Side-chain chemistry between a nanobody and a GntR-type protein

How does a binder cover nonpolar surface when charged side chains stand all around it? That was the problem posed by a largely helical site on an HTH gntR-type domain-containing protein from Bacillota. Burying hydrocarbon is generally favorable, but taking water away from a charge has a cost.

The target sequence was: MLAFDSFRMEEGVPIYLQIMRFVERSIAAGTARDQEELPSRRTLSAMLGVNPNTVQKAYRLLEEEGLMESRSGAKSVLTLDERKVRDVRTKLLEGEIAVLVAALKETGSSKEEALELVARLWDREGGEL

The starting nanobody was: QLQLVETGGGLVKPGGSLRLSCVVSGFKVEYSAMAWVRQAPGKELEWVSSILADFGYIYYEDSVKGRFTISTDNAKNTLYLQMSSLKPEDTAVYYCARVGSLYGYFPFGIDHWGQGTQVTVSS

The two are predicted to dock like this:
Amino acid sequence: MLAFDSFRMEEGVPIYLQIMRFVERSIAAGTARDQEELPSRRTLSAMLGVNPNTVQKAYRLLEEEGLMESRSGAKSVLTLDERKVRDVRTKLLEGEIAVLVAALKETGSSKEEALELVARLWDREGGEL
Amino acid sequence: QLQLVETGGGLVKPGGSLRLSCVVSGFKVEYSAMAWVRQAPGKELEWVSSILADFGYIYYEDSVKGRFTISTDNAKNTLYLQMSSLKPEDTAVYYCARVGSLYGYFPFGIDHWGQGTQVTVSS
């Protein structure tokens, strides 16, 4: 069963998106695997102190993305393959990079300057500037 | 200093329309991930729509698709939410927000909020 003990609630972000992101980050990291069970809606609601309908919304969105299936007895399982895991990783990275690139453009940075910085940081321990 | 100031809320009948505006100072909306979020009394915060104008990324919550339109006027540094076919379920305080990160097209890490503007949809 996928563990949520490292989940940390952020203010100012809809809770169902945070649950969805946590599951997808776990998929991308390889700590959540194909056929692994998610906690029941009621169990996760109690663990996180959130409305059961919030958990249900997060699970519905995961199912719509093809990452989860509902089973009998309110069981929910991850349904993954290599392509789905790759697509989740790409989605996670692309969103973060888009925000960064927009911020760099606002400061007047060129593509060449941005790429040079990425190259330097890639080899630096800790990734610090 | 960073400021986000929402206007355009009010009372409207079901089926009506409103346009919310968010005038921004201290950063450029064109190069920022921006969102509209809402909260009805006693309910959790709900994401409505987001935009990263520079990349053409636009997202809508399913319940507002086809009824709401998010846009920016980069010259006026202003974010808009055009709302049509309003329903009683749309009654909430609507907040303009700057987003510090995205997950796909979804807002994460809201780092600045406006004061909010009340939208009430009632007969």

Numbering runs sequentially along each chain, with no antibody scheme. All structures and binding effects here came from computation, not measurement. Each design was an edited copy of the running best, initially this nanobody.

The first design was F55V+L102M. In the binder, Phe55 of CDR2 lay against target Ala98, Val101 and Ala102, and Leu102 of CDR3 against target Gly95 and Val99. Carrying both edits, the binder was predicted to bind far worse than the running best. No reliable complex emerged. Valine may have been too short to replace the ring, but neither edit was tested alone.

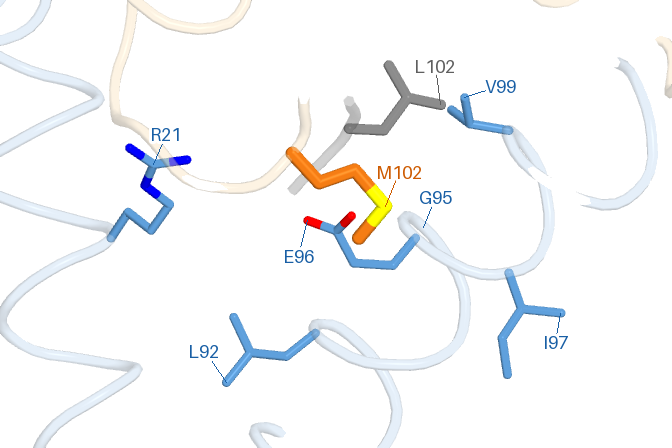
L102M is overlaid on the earlier pose near target Gly95 and Val99, with the old side chain gray, the new one orange and target residues blue. In every panel, a dashed line is a polar contact in that particular model; a bond that most other predictions lack is treated as absent in the text.

G100K+G104Y replaced CDR3 glycines, the first grazing target Val99 and the second target Lys91 and Gly95. With this pair, affinity was expected to fall steeply. The binder could not be placed with confidence. Perhaps the loop lacked room or flexibility for one of the new side chains.

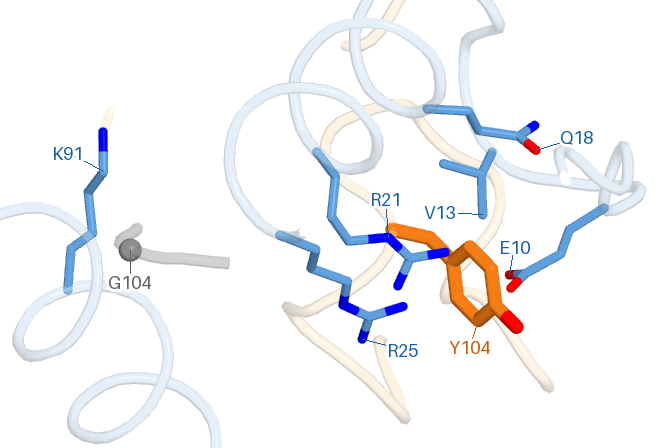
G104Y is overlaid on the earlier pose near target Gln18, Arg21 and Lys91.

S101Y enlarged a CDR3 serine that only brushed target Val99. Placed in the running best, it shifted predicted binding very unfavorably. The binding geometry became uncertain, possibly because the ring crowded the loop.

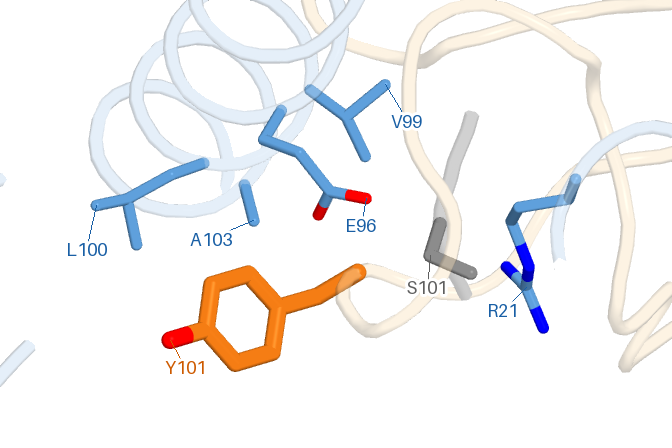
S101Y is shown with target Glu96, Val99 and Leu100.

D54V replaced a CDR2 aspartate that formed a salt bridge with target Lys105. Relative to the running best, modelled binding improved, and the edit was kept. Valine settled against target Ala102 and binder Phe55 reached target Lys105, although binder Lys28 and Tyr57 lost hydrogen bonds. Nonpolar contact may have been worth more here than a charge pair competing with water.

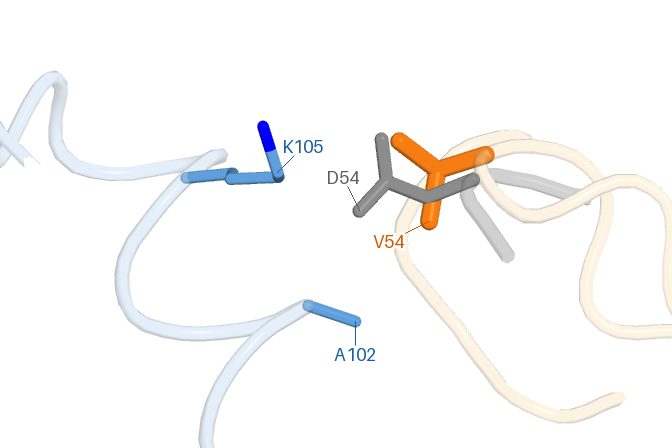
D54V is shown with target Ala102 and Lys105.

F55E put an acid in place of the CDR2 ring covering target Ala98, Val101, Ala102 and now Lys105. With it swapped in, the nanobody ended up a much weaker predicted binder, with no dependable pose. Despite the nearby lysine, this mostly nonpolar patch probably could not compensate a buried carboxylate.

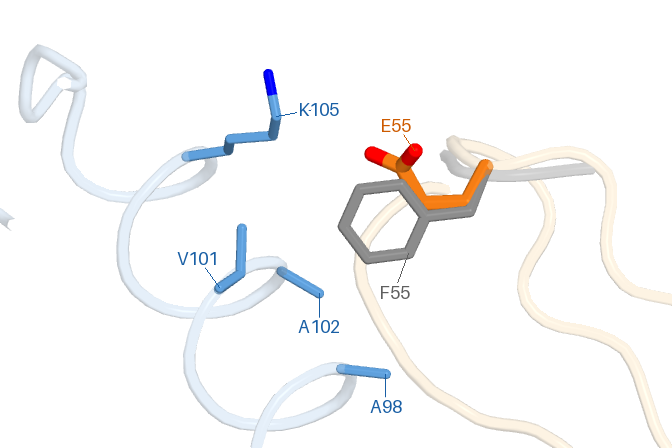
F55E is overlaid on the earlier pose beside target Ala98, Val101, Ala102 and Lys105.

Y103I changed the CDR3 tyrosine that contacted target Met20, Arg21, Lys91 and Leu92 and hydrogen-bonded to target Glu24. Carrying it, the binder was predicted to bind like the running best, so tyrosine stayed. Isoleucine met target Arg21, Leu92 and Glu96, while binder Tyr31, Trp47 and Tyr57 gained contacts. These may have offset the lost hydrogen bond.

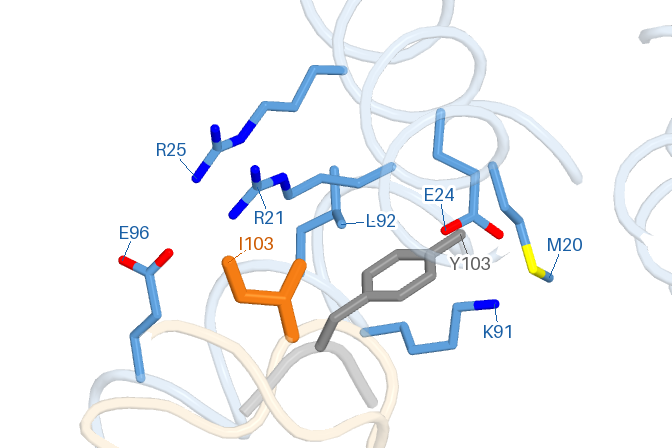
Y103I is shown with target Arg21, Glu24, Leu92 and Glu96.

L52F altered a CDR2 leucine resting on target Ala98 and Ala102. With this edit, affinity was expected to rise, and it joined D54V in the running best. Phenylalanine kept both contacts and added target Val99, while binder Val54 eased away from target Ala102. The broader ring probably covered this helix face more fully.

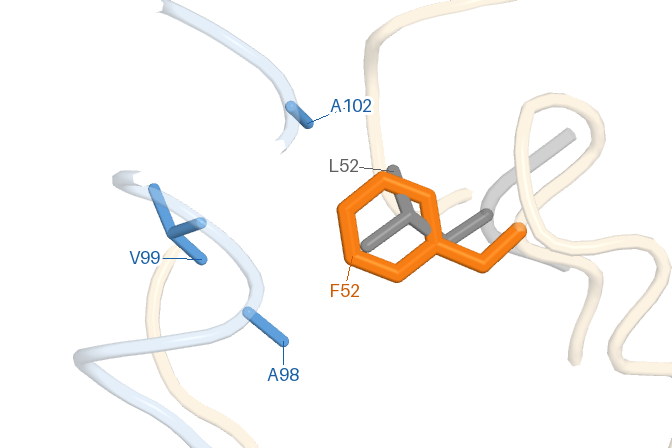
L52F is shown with target Ala98, Val99 and Ala102.

G104N gave a side chain to the CDR3 glycine skimming target Lys91. In the running best, it moved computed binding sharply for the worse and left no trustworthy pose. Both replacements of this glycine had now accompanied large losses, suggesting tight space or a backbone shape that favors glycine.

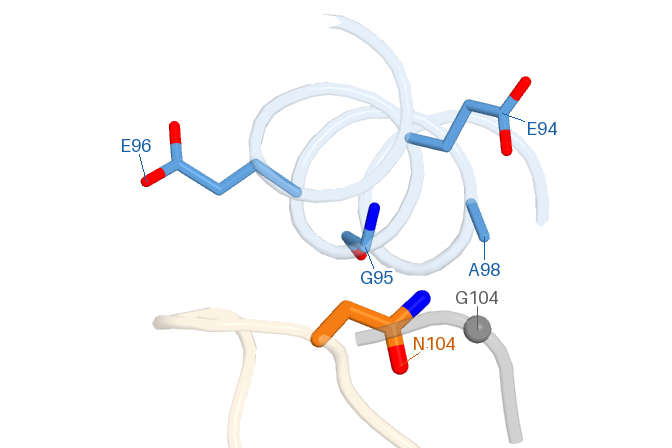
G104N is overlaid on the earlier pose near target Glu94, Gly95 and Glu96.

F108H changed a CDR3 residue that leaned on target Arg21 and Leu92 and made a backbone hydrogen bond to that arginine. Against the running best, predicted binding deteriorated greatly. No convincing complex was found. Histidine, smaller and more polar, probably suited the leucine and the arginine's hydrocarbon stem less well.

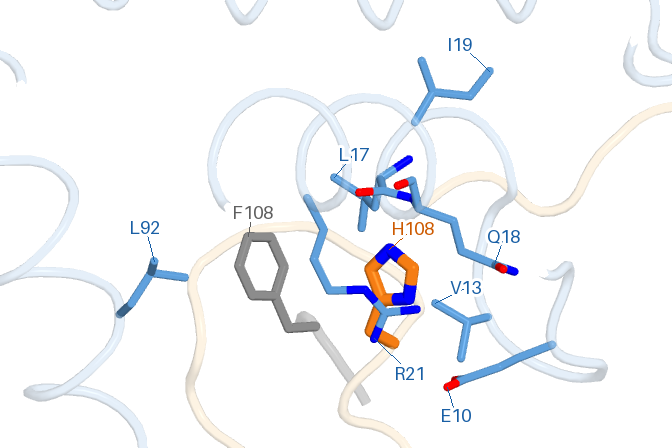
F108H is overlaid on the earlier pose near target Leu17, Arg21 and Leu92.

F106G removed the CDR3 ring nestled among target Leu17, Met20 and Leu61. The swap left a far weaker binder in the prediction, and its placement was unresolved. Glycine presumably left this hydrophobic cluster uncovered and may also have loosened the loop.

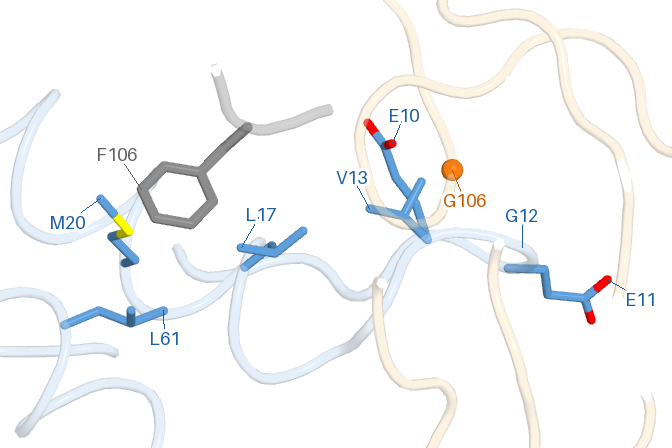
F106G is overlaid on the earlier pose near target Leu17, Met20 and Leu61.

G100K+L102F edited CDR3, where the glycine lightly touched target Val99 and the leucine lay over target Gly95. Carrying the pair, the binder was predicted to bind far better, and both edits went forward. Binder Lys100 only grazed target Glu10 and Val99, while binder Phe102 stayed over target Gly95. Elsewhere, binder Tyr103, Phe108 and Ile110 gained contact with target Glu65, Met20 and Val13, respectively. A flat ring may suit the helix backbone exposed at a glycine, though the credit could not be divided. The result also pointed to G104Y as the likelier problem in the earlier pairing with G100K.

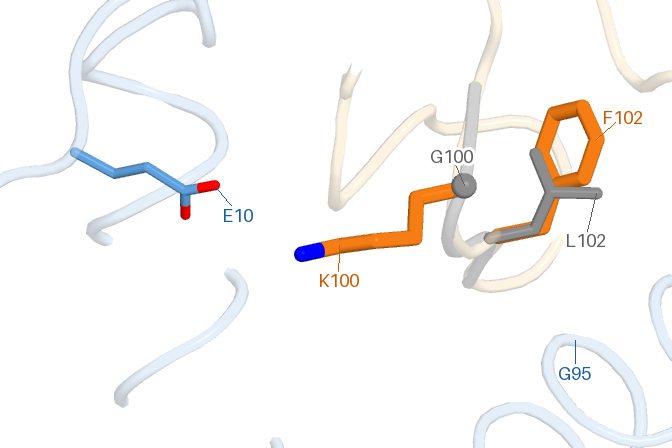
G100K+L102F is shown with target Glu10 and Gly95.

Y31K+F102L replaced the CDR1 tyrosine lying along target Lys105 and Glu106 and returned the ring over target Gly95 to leucine. With both edits, affinity was expected to drop a long way. The lysine made only glancing contact with target Ala102 and Glu106, and the leucine touched target Gly95 and Val99. Binder Phe55 also slipped off target Ala102 and Lys105. Losing either ring could have been responsible.

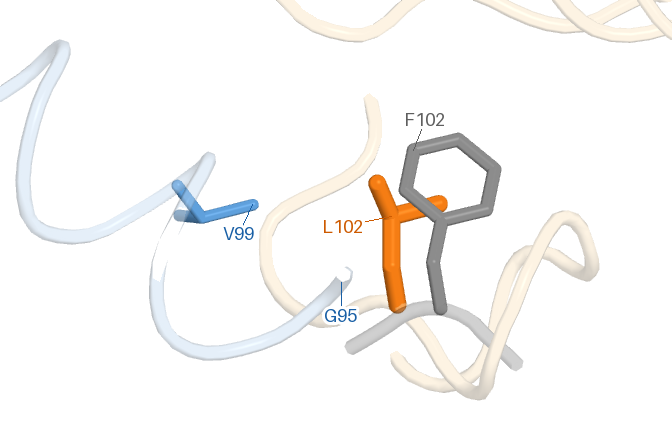
F102L is shown with target Gly95 and Val99.

G109E added an acid at a CDR3 glycine just within reach of target Val13 and Arg21. Placed in the running best, it left predicted binding about where it was and was not kept. The glutamate formed a salt bridge with target Arg25, which perhaps only repaid the cost of shedding water.

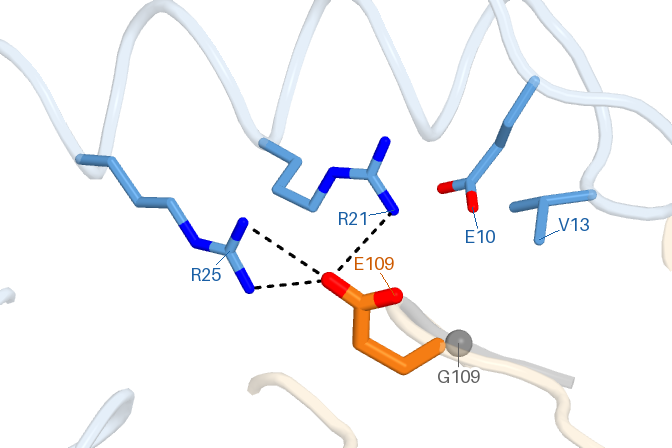
G109E is shown with target Val13, Arg21 and Arg25.

Y31W enlarged the CDR1 ring against target Lys105 and Glu106. Relative to the running best, computed binding deteriorated severely. Tryptophan kept those partners, but binder Phe55 lost target Lys105 and binder Tyr103 lost target Glu65. The larger ring may have nudged the whole binder out of position.

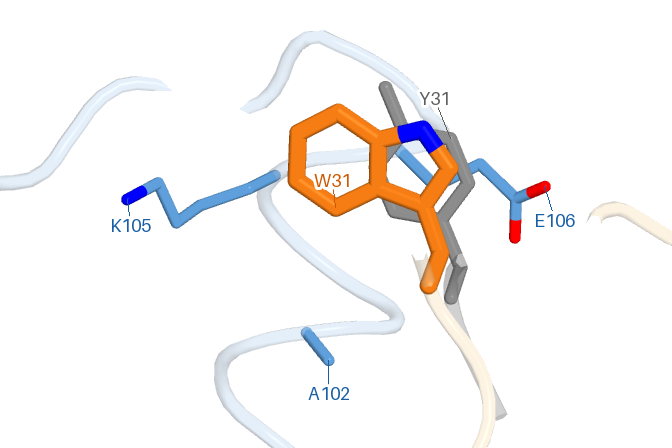
Y31W is shown with target Ala102, Lys105 and Glu106.

V54Q+P107W changed the CDR2 valine, by then only brushing target Ala102 and Lys105, and a CDR3 proline resting on target Leu17. With these swapped in, the nanobody ended up a much weaker modelled binder. Glutamine reached target Lys105, and tryptophan spread over target Val13, Pro14 and Leu17. Yet binder Phe55 and Tyr103 again lost target Lys105 and Glu65, respectively. Either edit might have disturbed the fit, for instance through loss of the proline's rigidity.

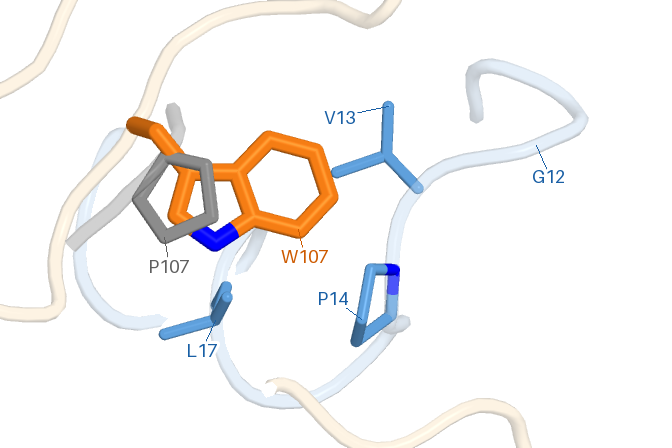
P107W is shown with target Val13, Pro14 and Leu17.

Y57M replaced a CDR2 tyrosine that now had no lasting target contact. Carrying it, the binder was predicted to bind far worse. Methionine made no steady contact either, so local contacts did not explain the result. Binder Tyr103 lost target Glu65 and Val88, hinting at an indirect effect.

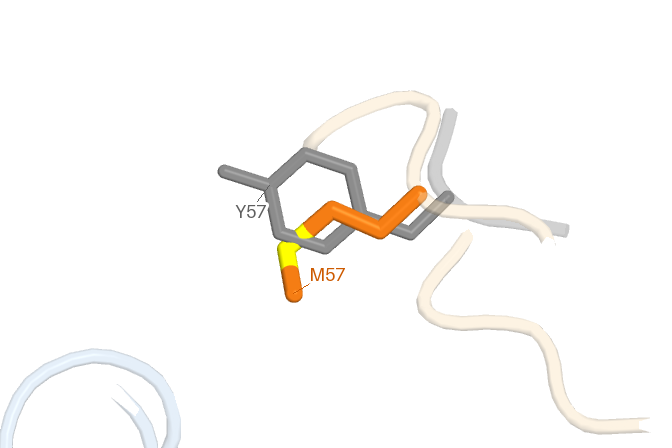
Y57M is shown with no target residue near enough to draw.

Y103E replaced the CDR3 tyrosine that now hydrogen-bonded to target Glu24 and Glu65 and lay against target Val88, Lys91 and Leu92. With this edit, affinity was expected to fall sharply. Glutamate made salt bridges with target Arg21 and Arg25 but sat close to target Glu24, and binder Phe108 lost contacts, including its backbone hydrogen bond. Since isoleucine had been tolerated in an earlier design, the added charge seemed a likelier cause than the missing ring.

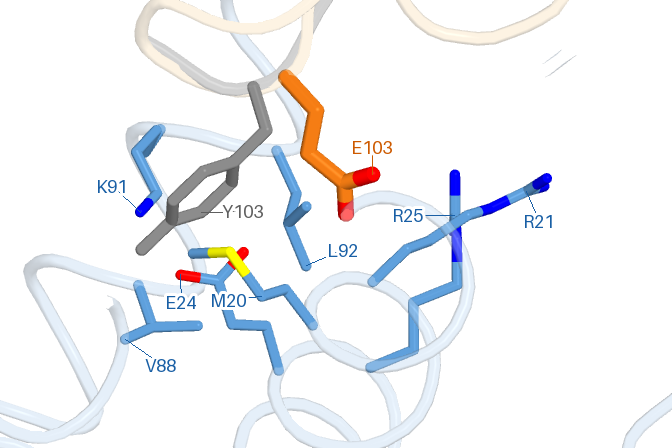
Y103E is shown with target Arg21, Glu24, Arg25 and Leu92.

The best design overall carried L52F+D54V+G100K+L102F and was predicted to bind far better than the start, with a confidently modelled interface.

Its sequence was: QLQLVETGGGLVKPGGSLRLSCVVSGFKVEYSAMAWVRQAPGKELEWVSSIFAVFGYIYYEDSVKGRFTISTDNAKNTLYLQMSSLKPEDTAVYYCARVKSFYGYFPFGIDHWGQGTQVTVSS

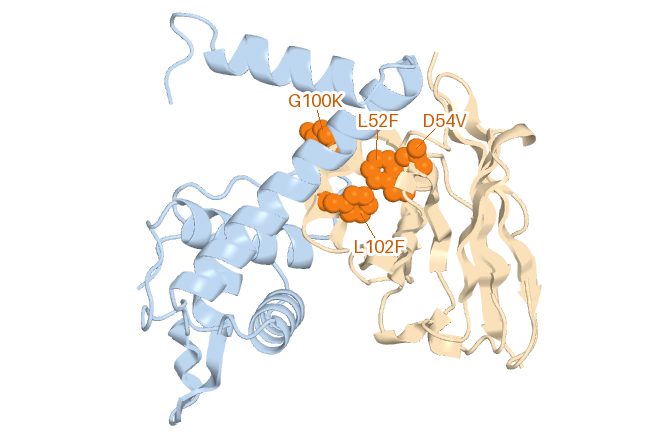
The final complex is shown with the target pale blue, the binder pale orange and side chains that differ from the start as orange spheres.

For this target, the predictions favored aromatic cover over nonpolar patches. In CDR2, that meant Phe52 and Phe55 on the helix around target Ala98 and Ala102, with valine preferred to aspartate at binder position 54. In CDR3, it meant Phe106 on target Leu17, Met20 and Leu61, and Phe108 on target Met20, Arg21 and Leu92. Binder Phe102, over target Gly95, was favored together with binder Lys100. Binder position 103 accepted tyrosine or isoleucine, while positions 31 and 57 did best as tyrosine. Framework Glu44 and Glu46 added polar contacts to target Thr54 and Lys57, though their importance went untested.

The predictions disfavored acids at binder positions 55 and 103, smaller or more polar replacements at 106 and 108, and added bulk at 31, 101 and 104. A new salt bridge was never enough to improve predicted binding, so they favored fitting the nonpolar surface first and leaving the small loop residues at 101 and 104 in place.